# Nanobody mutations against a histidine–tRNA ligase

The target is a cytoplasmic-like histidine–tRNA ligase from Neognathae, possibly a single domain of it.

Target sequence: MSCVFPRGRSLPPARLSPQAAGEKVRATETEVLVATPQKHLLTARLKLISELWDAGIKAEMLYKKDPKLLKQLQYCEDTGIPLAAIVGEQELTDGVVKLRDVATREEVDIPREKLVAEIRRRLAP

Starting nanobody, numbered sequentially along the chain: EVQLVESGGGLVQPGGSLTLSCAASGSTSNIEYMAWYRQAPGKKRELVAGIAIDGLTAYADSVKGRFTISRDNAKNSVYLQMNSLRAEDTAVYYCAVLKFYSYGRGHWGQGTLVTVSS

In silico complex, binder last:
Amino acid sequence: MSCVFPRGRSLPPARLSPQAAGEKVRATETEVLVATPQKHLLTARLKLISELWDAGIKAEMLYKKDPKLLKQLQYCEDTGIPLAAIVGEQELTDGVVKLRDVATREEVDIPREKLVAEIRRRLAP
Amino acid sequence: EVQLVESGGGLVQPGGSLTLSCAASGSTSNIEYMAWYRQAPGKKRELVAGIAIDGLTAYADSVKGRFTISRDNAKNSVYLQMNSLRAEDTAVYYCAVLKFYSYGRGHWGQGTLVTVSS
């Protein structure tokens, strides 16, 4: 089953197959993955994801301590998450979040205080 | 659907201790990470501590050495031992869970109030 990659639209009809075995296919409701590229940034993921949830943005993160950035981006591709909010040591120092469009691979640094507005702009129909 | 119930909050003097508890019920399979956040009036919700199913912990700098997080996986429960409490620890404390297949939603409890005041 190939999922259409919807941007800001309702999920495709979820079921062409009733099978949830293996838990491989996820609904595309998640809008943003919070990602970190270096070790020791689990607290940074936990801090950012709660800000996104409080703003009503559907966000996930990987729970492992130090996941590789490539695995986090692959998770976005596999599940259909359209945006990655990447925060590394430099981004924390600069007060920005690197916002990546997963499909186009374009990345832009967004001031932390403007991140929610920019995410909403990109997800709007 | 996951339901989270926090308990253990109360009024305590500076230097005192409290233990917070949170029990998860409902759709509790695949709870990979449990955490405590807190929110003081007029402030943003902030991370306090988190613990993975395998015991890996994380703490905000402001609570390291004073707070200890633990979990009982069989009971789907998480605990926060808070020692050496300070006035700035006054907040509503929220339990959160992170599940595999969360669909982008945070799961919050109702909160339990901790007041540190003489």

All structures and effects on binding here are computed predictions, not measurements.

## Candidate 1

Q: Is it true that the binder mutations S102N and G104M leave binding unaffected?

A: No, predicted binding drops. In CDR3, G104 hydrogen-bonds through its backbone to target T30, W53 and A59. Methionine instead rests against W53, and the pose shifts. Position 102 grazes target E60 either way, so the lost bonds are the likelier cause.

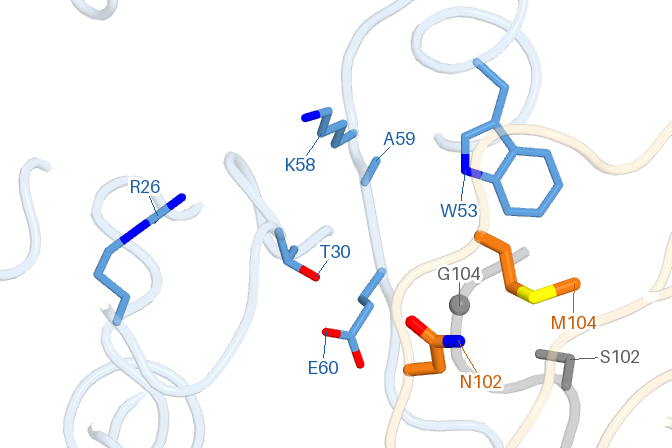
G104M and S102N near target T30, W53, A59 and E60, with old side chains gray, new ones orange and target residues blue. Only one of the repeated predictions is pictured each time, with dashes for its possible hydrogen bonds; the text follows the consensus of the predictions, so the two can differ.

## Candidate 2

Q: Compared with the starting design, do A58M, S102F and G106N improve binding?

A: No, predicted binding declines sharply. Originally, A58 sits against target L42, while S102 and G106 skim target E60 and W53, respectively. All three grow, so crowding is plausible, but no reliable pose emerges to show it.

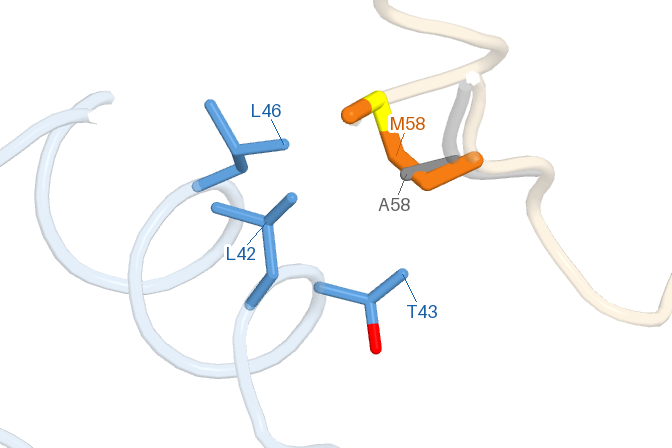
A58M, overlaid on the earlier pose, near target L42, T43 and L46.

## Candidate 3

Q: Which better describes G106R alone: a stronger binder than the start, or a weaker one?

A: A far weaker one, by prediction. Glycine lightly touches target W53, whereas the arginine variant cannot be placed with confidence. This CDR3 position may lack room for a large side chain.

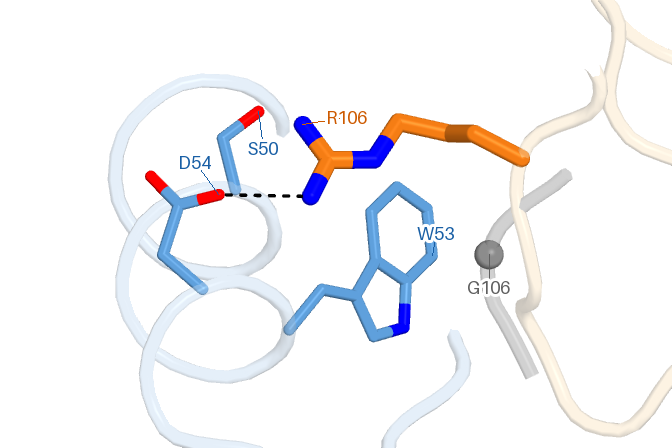
G106R near target S50, W53 and D54.

## Candidate 4

Q: Is L98I likely to hurt the interaction?

A: No, the modelled interaction stays about the same. Both hydrophobic isomers lie against target W53 and M61, suggesting that either shape fits. The start remains the best design so far.

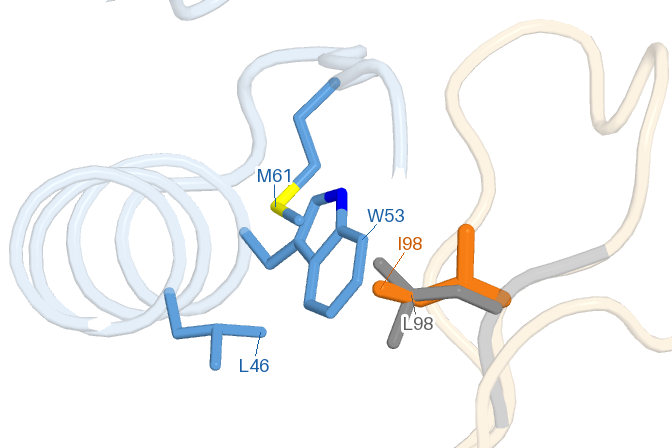
L98I near target L46, W53 and M61.

## Candidate 5

Q: Would Y33W and G104E leave binding unaffected?

A: No, binding is expected to drop. In CDR1, tryptophan keeps tyrosine's contacts with target L42 and Y63 but loses L46. Glutamate gives up G104's backbone bonds. The pose shifts, bringing binder F100 against target Y63 and binder Y103 against target T30, apparently without making up the loss.

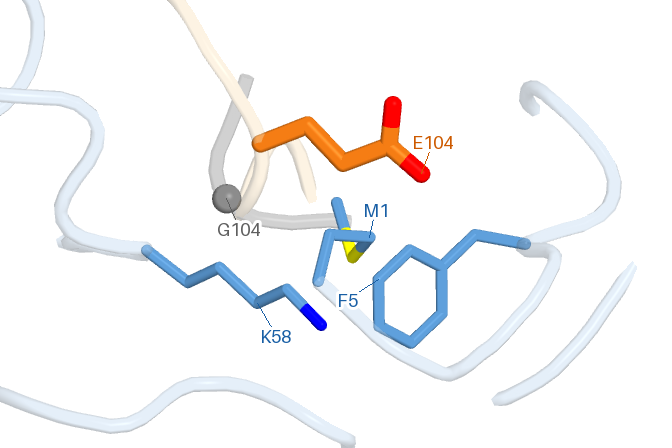
G104E near target M1, F5 and K58, with the old binder overlaid on the new pose.

## Candidate 6

Q: Does the version with L56I, F100Y and G104E bind better than the start?

A: No, predicted binding is on a par. Positions 56 and 100 keep their respective partners, target K65 and Y75. G104's backbone bonds disappear again, while the shifted pose sets binder Y103 against target K58. Losing those bonds is therefore not always costly, though the contacts do not establish what compensates.

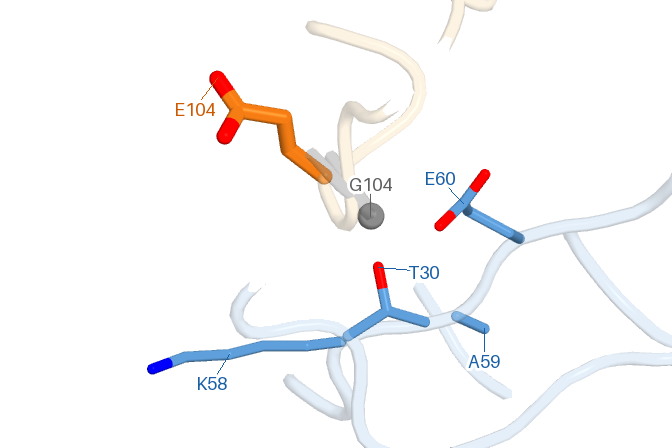
G104E near target T30, K58, A59 and E60.

## Candidate 7

Q: Is the Y103W variant a stronger binder or a weaker one?

A: Neither; it is predicted to bind equivalently. Tyrosine only brushes target A27, E29, T30 and K58, while tryptophan settles against T28 and E29. Closer contact with this polar loop seems to add little, and the start is retained.

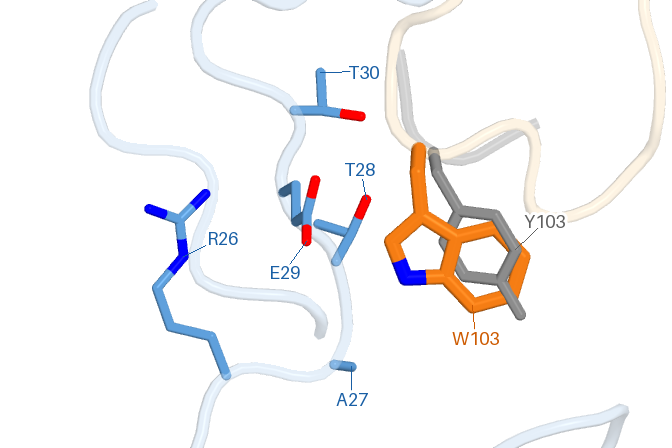
Y103W beside target residues R26 through T30.

## Candidate 8

Q: Is L56E likely to harm the interaction?

A: No, it is predicted to help. This CDR2 residue moves from target K65 to L42 as the pose shifts. Binder A58 gains target T43, and binder Y33 trades target L46 for M61. An acid may suit the lysine nearby, but E56 shows no salt bridge, so the benefit could come from repositioning. L56E is carried forward.

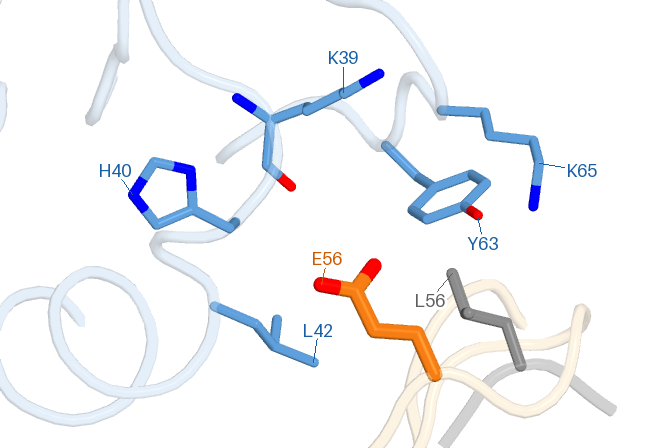
L56E near target K39, H40, L42, Y63 and K65.

## Candidate 9

Q: Is it true that D54N and E56V leave binding unchanged?

A: No, computed binding drops steeply. Neutral asparagine loses binder D54's salt bridge to target K65, and valine contacts K65 in place of L42. Binder A58 also loses target T43, and binder L98 loses target L46 and I49. CDR2's negative charge probably matters, though the two mutations cannot be judged separately.

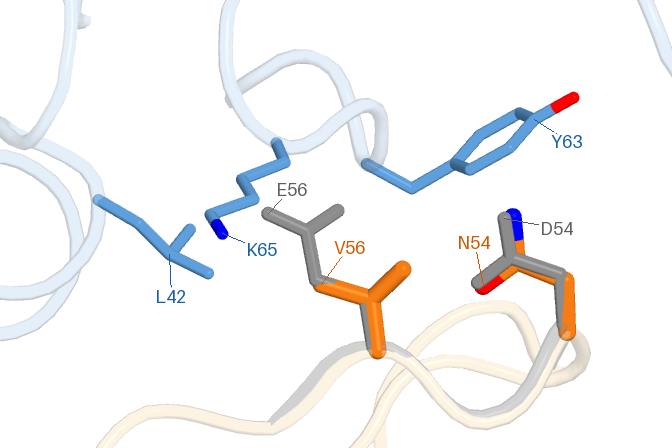
E56V and D54N near target L42, Y63 and K65, with the old binder overlaid on the new pose.

## Candidate 10

Q: Compared with the best design so far, do D54K and G106Y improve binding?

A: No, predicted binding declines greatly. Lysine breaks the salt bridge to target K65 and may repel it. Tyrosine presses on target W53, which glycine only grazed, and the pose shifts. Either charge reversal or bulk could be responsible.

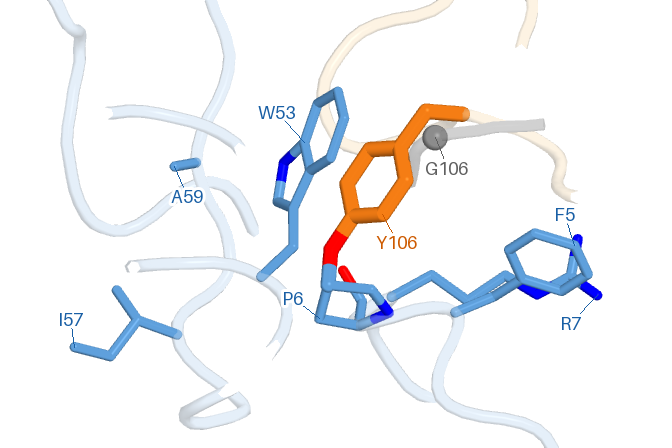
G106Y near target F5, W53, I57 and A59.

## Candidate 11

Q: Do E32L and Y103G make a stronger binder or a weaker one?

A: A stronger one, by prediction. Position 32 stays against target Y63, and glycine, like tyrosine, only skims the target around E29 and K58. The gains appear elsewhere: binder Y33 hydrogen-bonds to the backbone of target L62, and binder F100 meets target Y75. Glycine may help CDR3 settle, but neither mutation is tested alone. Both are kept.

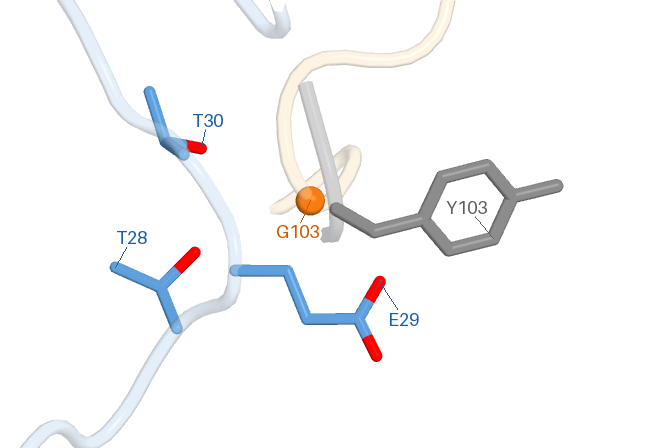
Y103G near target T28, E29 and T30.

## Candidate 12

Q: Are G103Q and G104T likely to hurt the interaction?

A: Yes, they are predicted to hurt it. Glutamine leans on target W53. Threonine keeps the backbone bonds to target W53 and A59 but exchanges the T30 bond for packing against T30 and K58. The pose shifts, the contacts just gained by Y33 and F100 vanish, and binder W108 leaves target W53. Added bulk here seems to unsettle the wider interface.

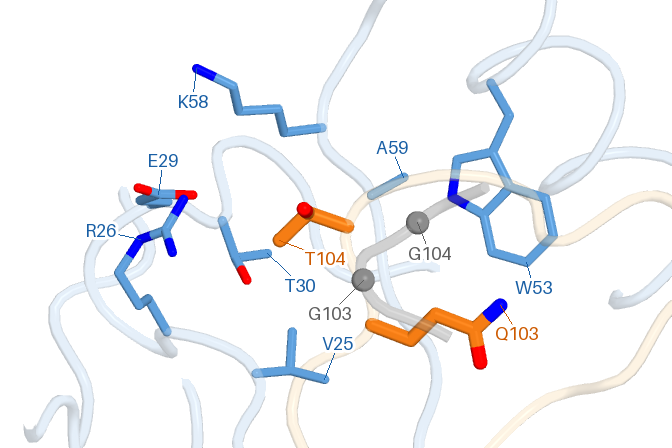
G104T and G103Q near target T30, W53, K58 and A59.

## Candidate 13

Q: Would L32E, Y33V and L98I leave binding unaffected?

A: No, predicted binding rises. The restored E32 adds a hydrogen bond to target Y63's backbone. Valine gives up target M61 and L62 but reaches L46, keeping L42 and Y63. I98 retains leucine's partners. Binder Y37, E56 and Y101 gain contacts with target L46, Y63 and E60, respectively, while binder F100 loses its packing on target Y75. L98I alone was neutral earlier, hinting that the CDR1 mutations matter more. All three are carried forward.

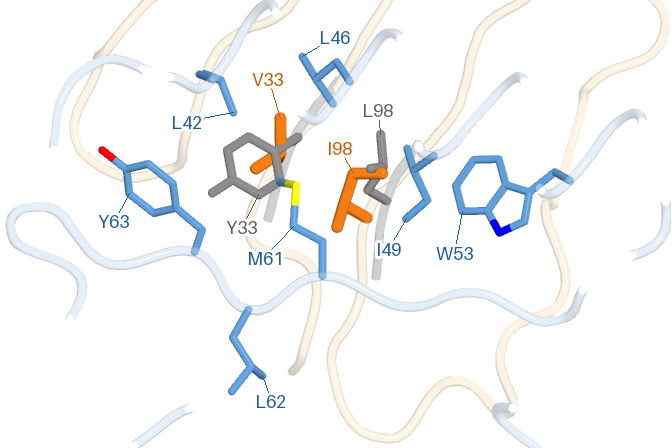
Y33V and L98I near target L42, L46, I49, W53, M61 and Y63.

## Candidate 14

Q: Does V33N improve on the best design so far?

A: No, modelled binding is on a par. Polar asparagine keeps target Y63 but loses L42 and L46. Binder Y37 and I98 also shed packing, while binder F100 gains target L62. The contacts do not explain why this costs so little. V33 stays.

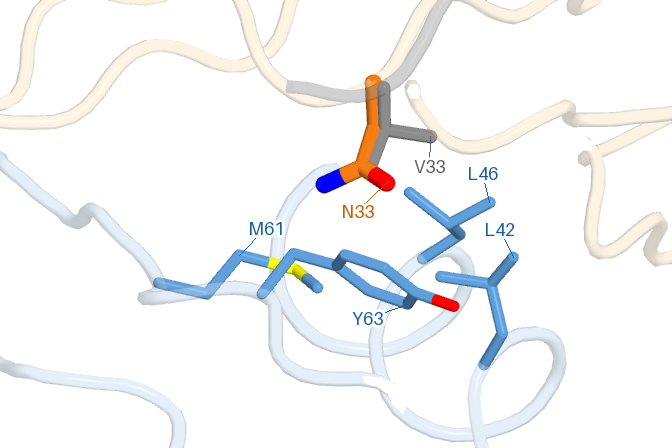
V33N near target L42, L46, M61 and Y63.

## Candidate 15

Q: Which describes the variant with V33A, A35K and D54Y: stronger or weaker?

A: Far weaker, in the prediction. Alanine loses valine's hydrophobic contacts, and tyrosine loses binder D54's hydrogen bond to target Y63. Lysine, replacing an alanine that grazed target L46, bonds to target S50. Despite new contacts elsewhere, framework residues Y37 and L47 lose target L46 and T43, respectively, suggesting a disrupted fit against the helix.

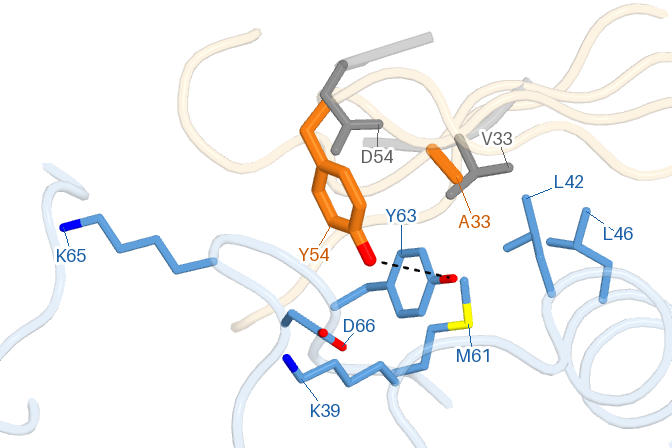
D54Y and V33A near target L42, L46, M61, Y63 and K65.

## Candidate 16

Q: Are F100R and G103N likely to hurt the interaction?

A: No, the predicted interaction stays about the same. Both positions previously touch the target only lightly. Arginine now lies against target L62 and Y75, and asparagine hydrogen-bonds to target T28 and the backbone of E29. The cost of stripping water from these polar groups may offset the gain. Neither is kept.

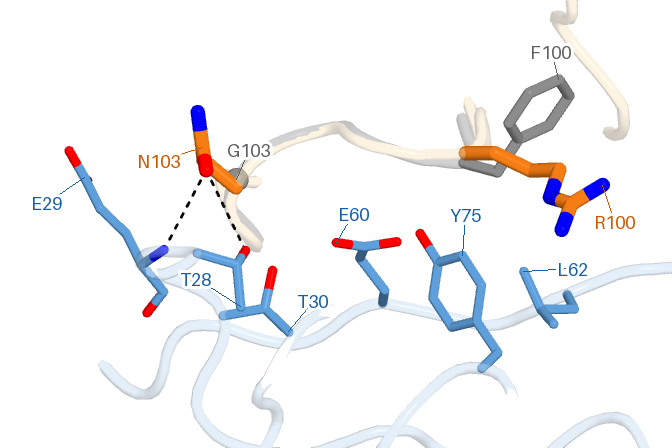
G103N and F100R near target T28, E29, L62 and Y75.

## The best design and what the predictions favor

Candidate 13 is best overall, with far stronger predicted binding than the start. It carries Y33V, L56E, L98I and Y103G.

Final sequence: EVQLVESGGGLVQPGGSLTLSCAASGSTSNIEVMAWYRQAPGKKRELVAGIAIDGETAYADSVKGRFTISRDNAKNSVYLQMNSLRAEDTAVYYCAVIKFYSGGRGHWGQGTLVTVSS

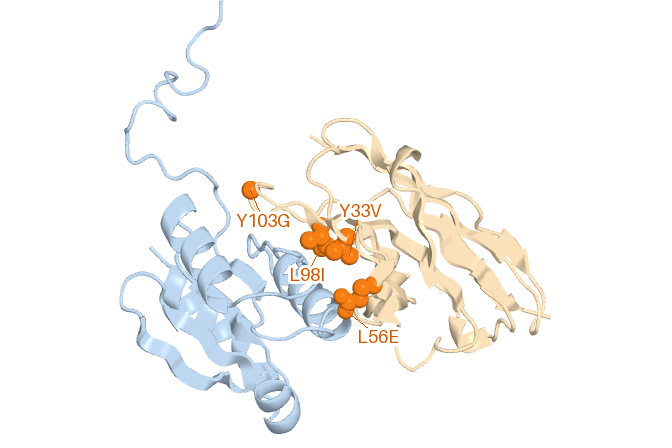
The final complex, with the target pale blue, the binder pale orange and side chains that differ from the start as orange spheres.

The predictions favor hydrophobic cover for the target helix from L42 to W53, supplied by binder V33, Y37, L47, A58, I98 and W108, alongside a salt bridge from binder R45 to target D54. Position 98 accepts leucine or isoleucine, and 33 tolerates asparagine.

Near target Y63 and K65, they favor acidic side chains at binder 54 and 56, with E32 also bonding to Y63. In CDR3, they favor glycine at 104, whose backbone bonds to target T30, W53 and A59, and at 106, while aromatic Y101 lies against target Y75 and T79. Extra contacts at binder 100 and 103 bring no clear predicted gain.

The clearest change to avoid is a larger residue at 106. Replacing binder D54 or G104, or putting lysine at 35, also looks risky, although that evidence comes only from combined mutations.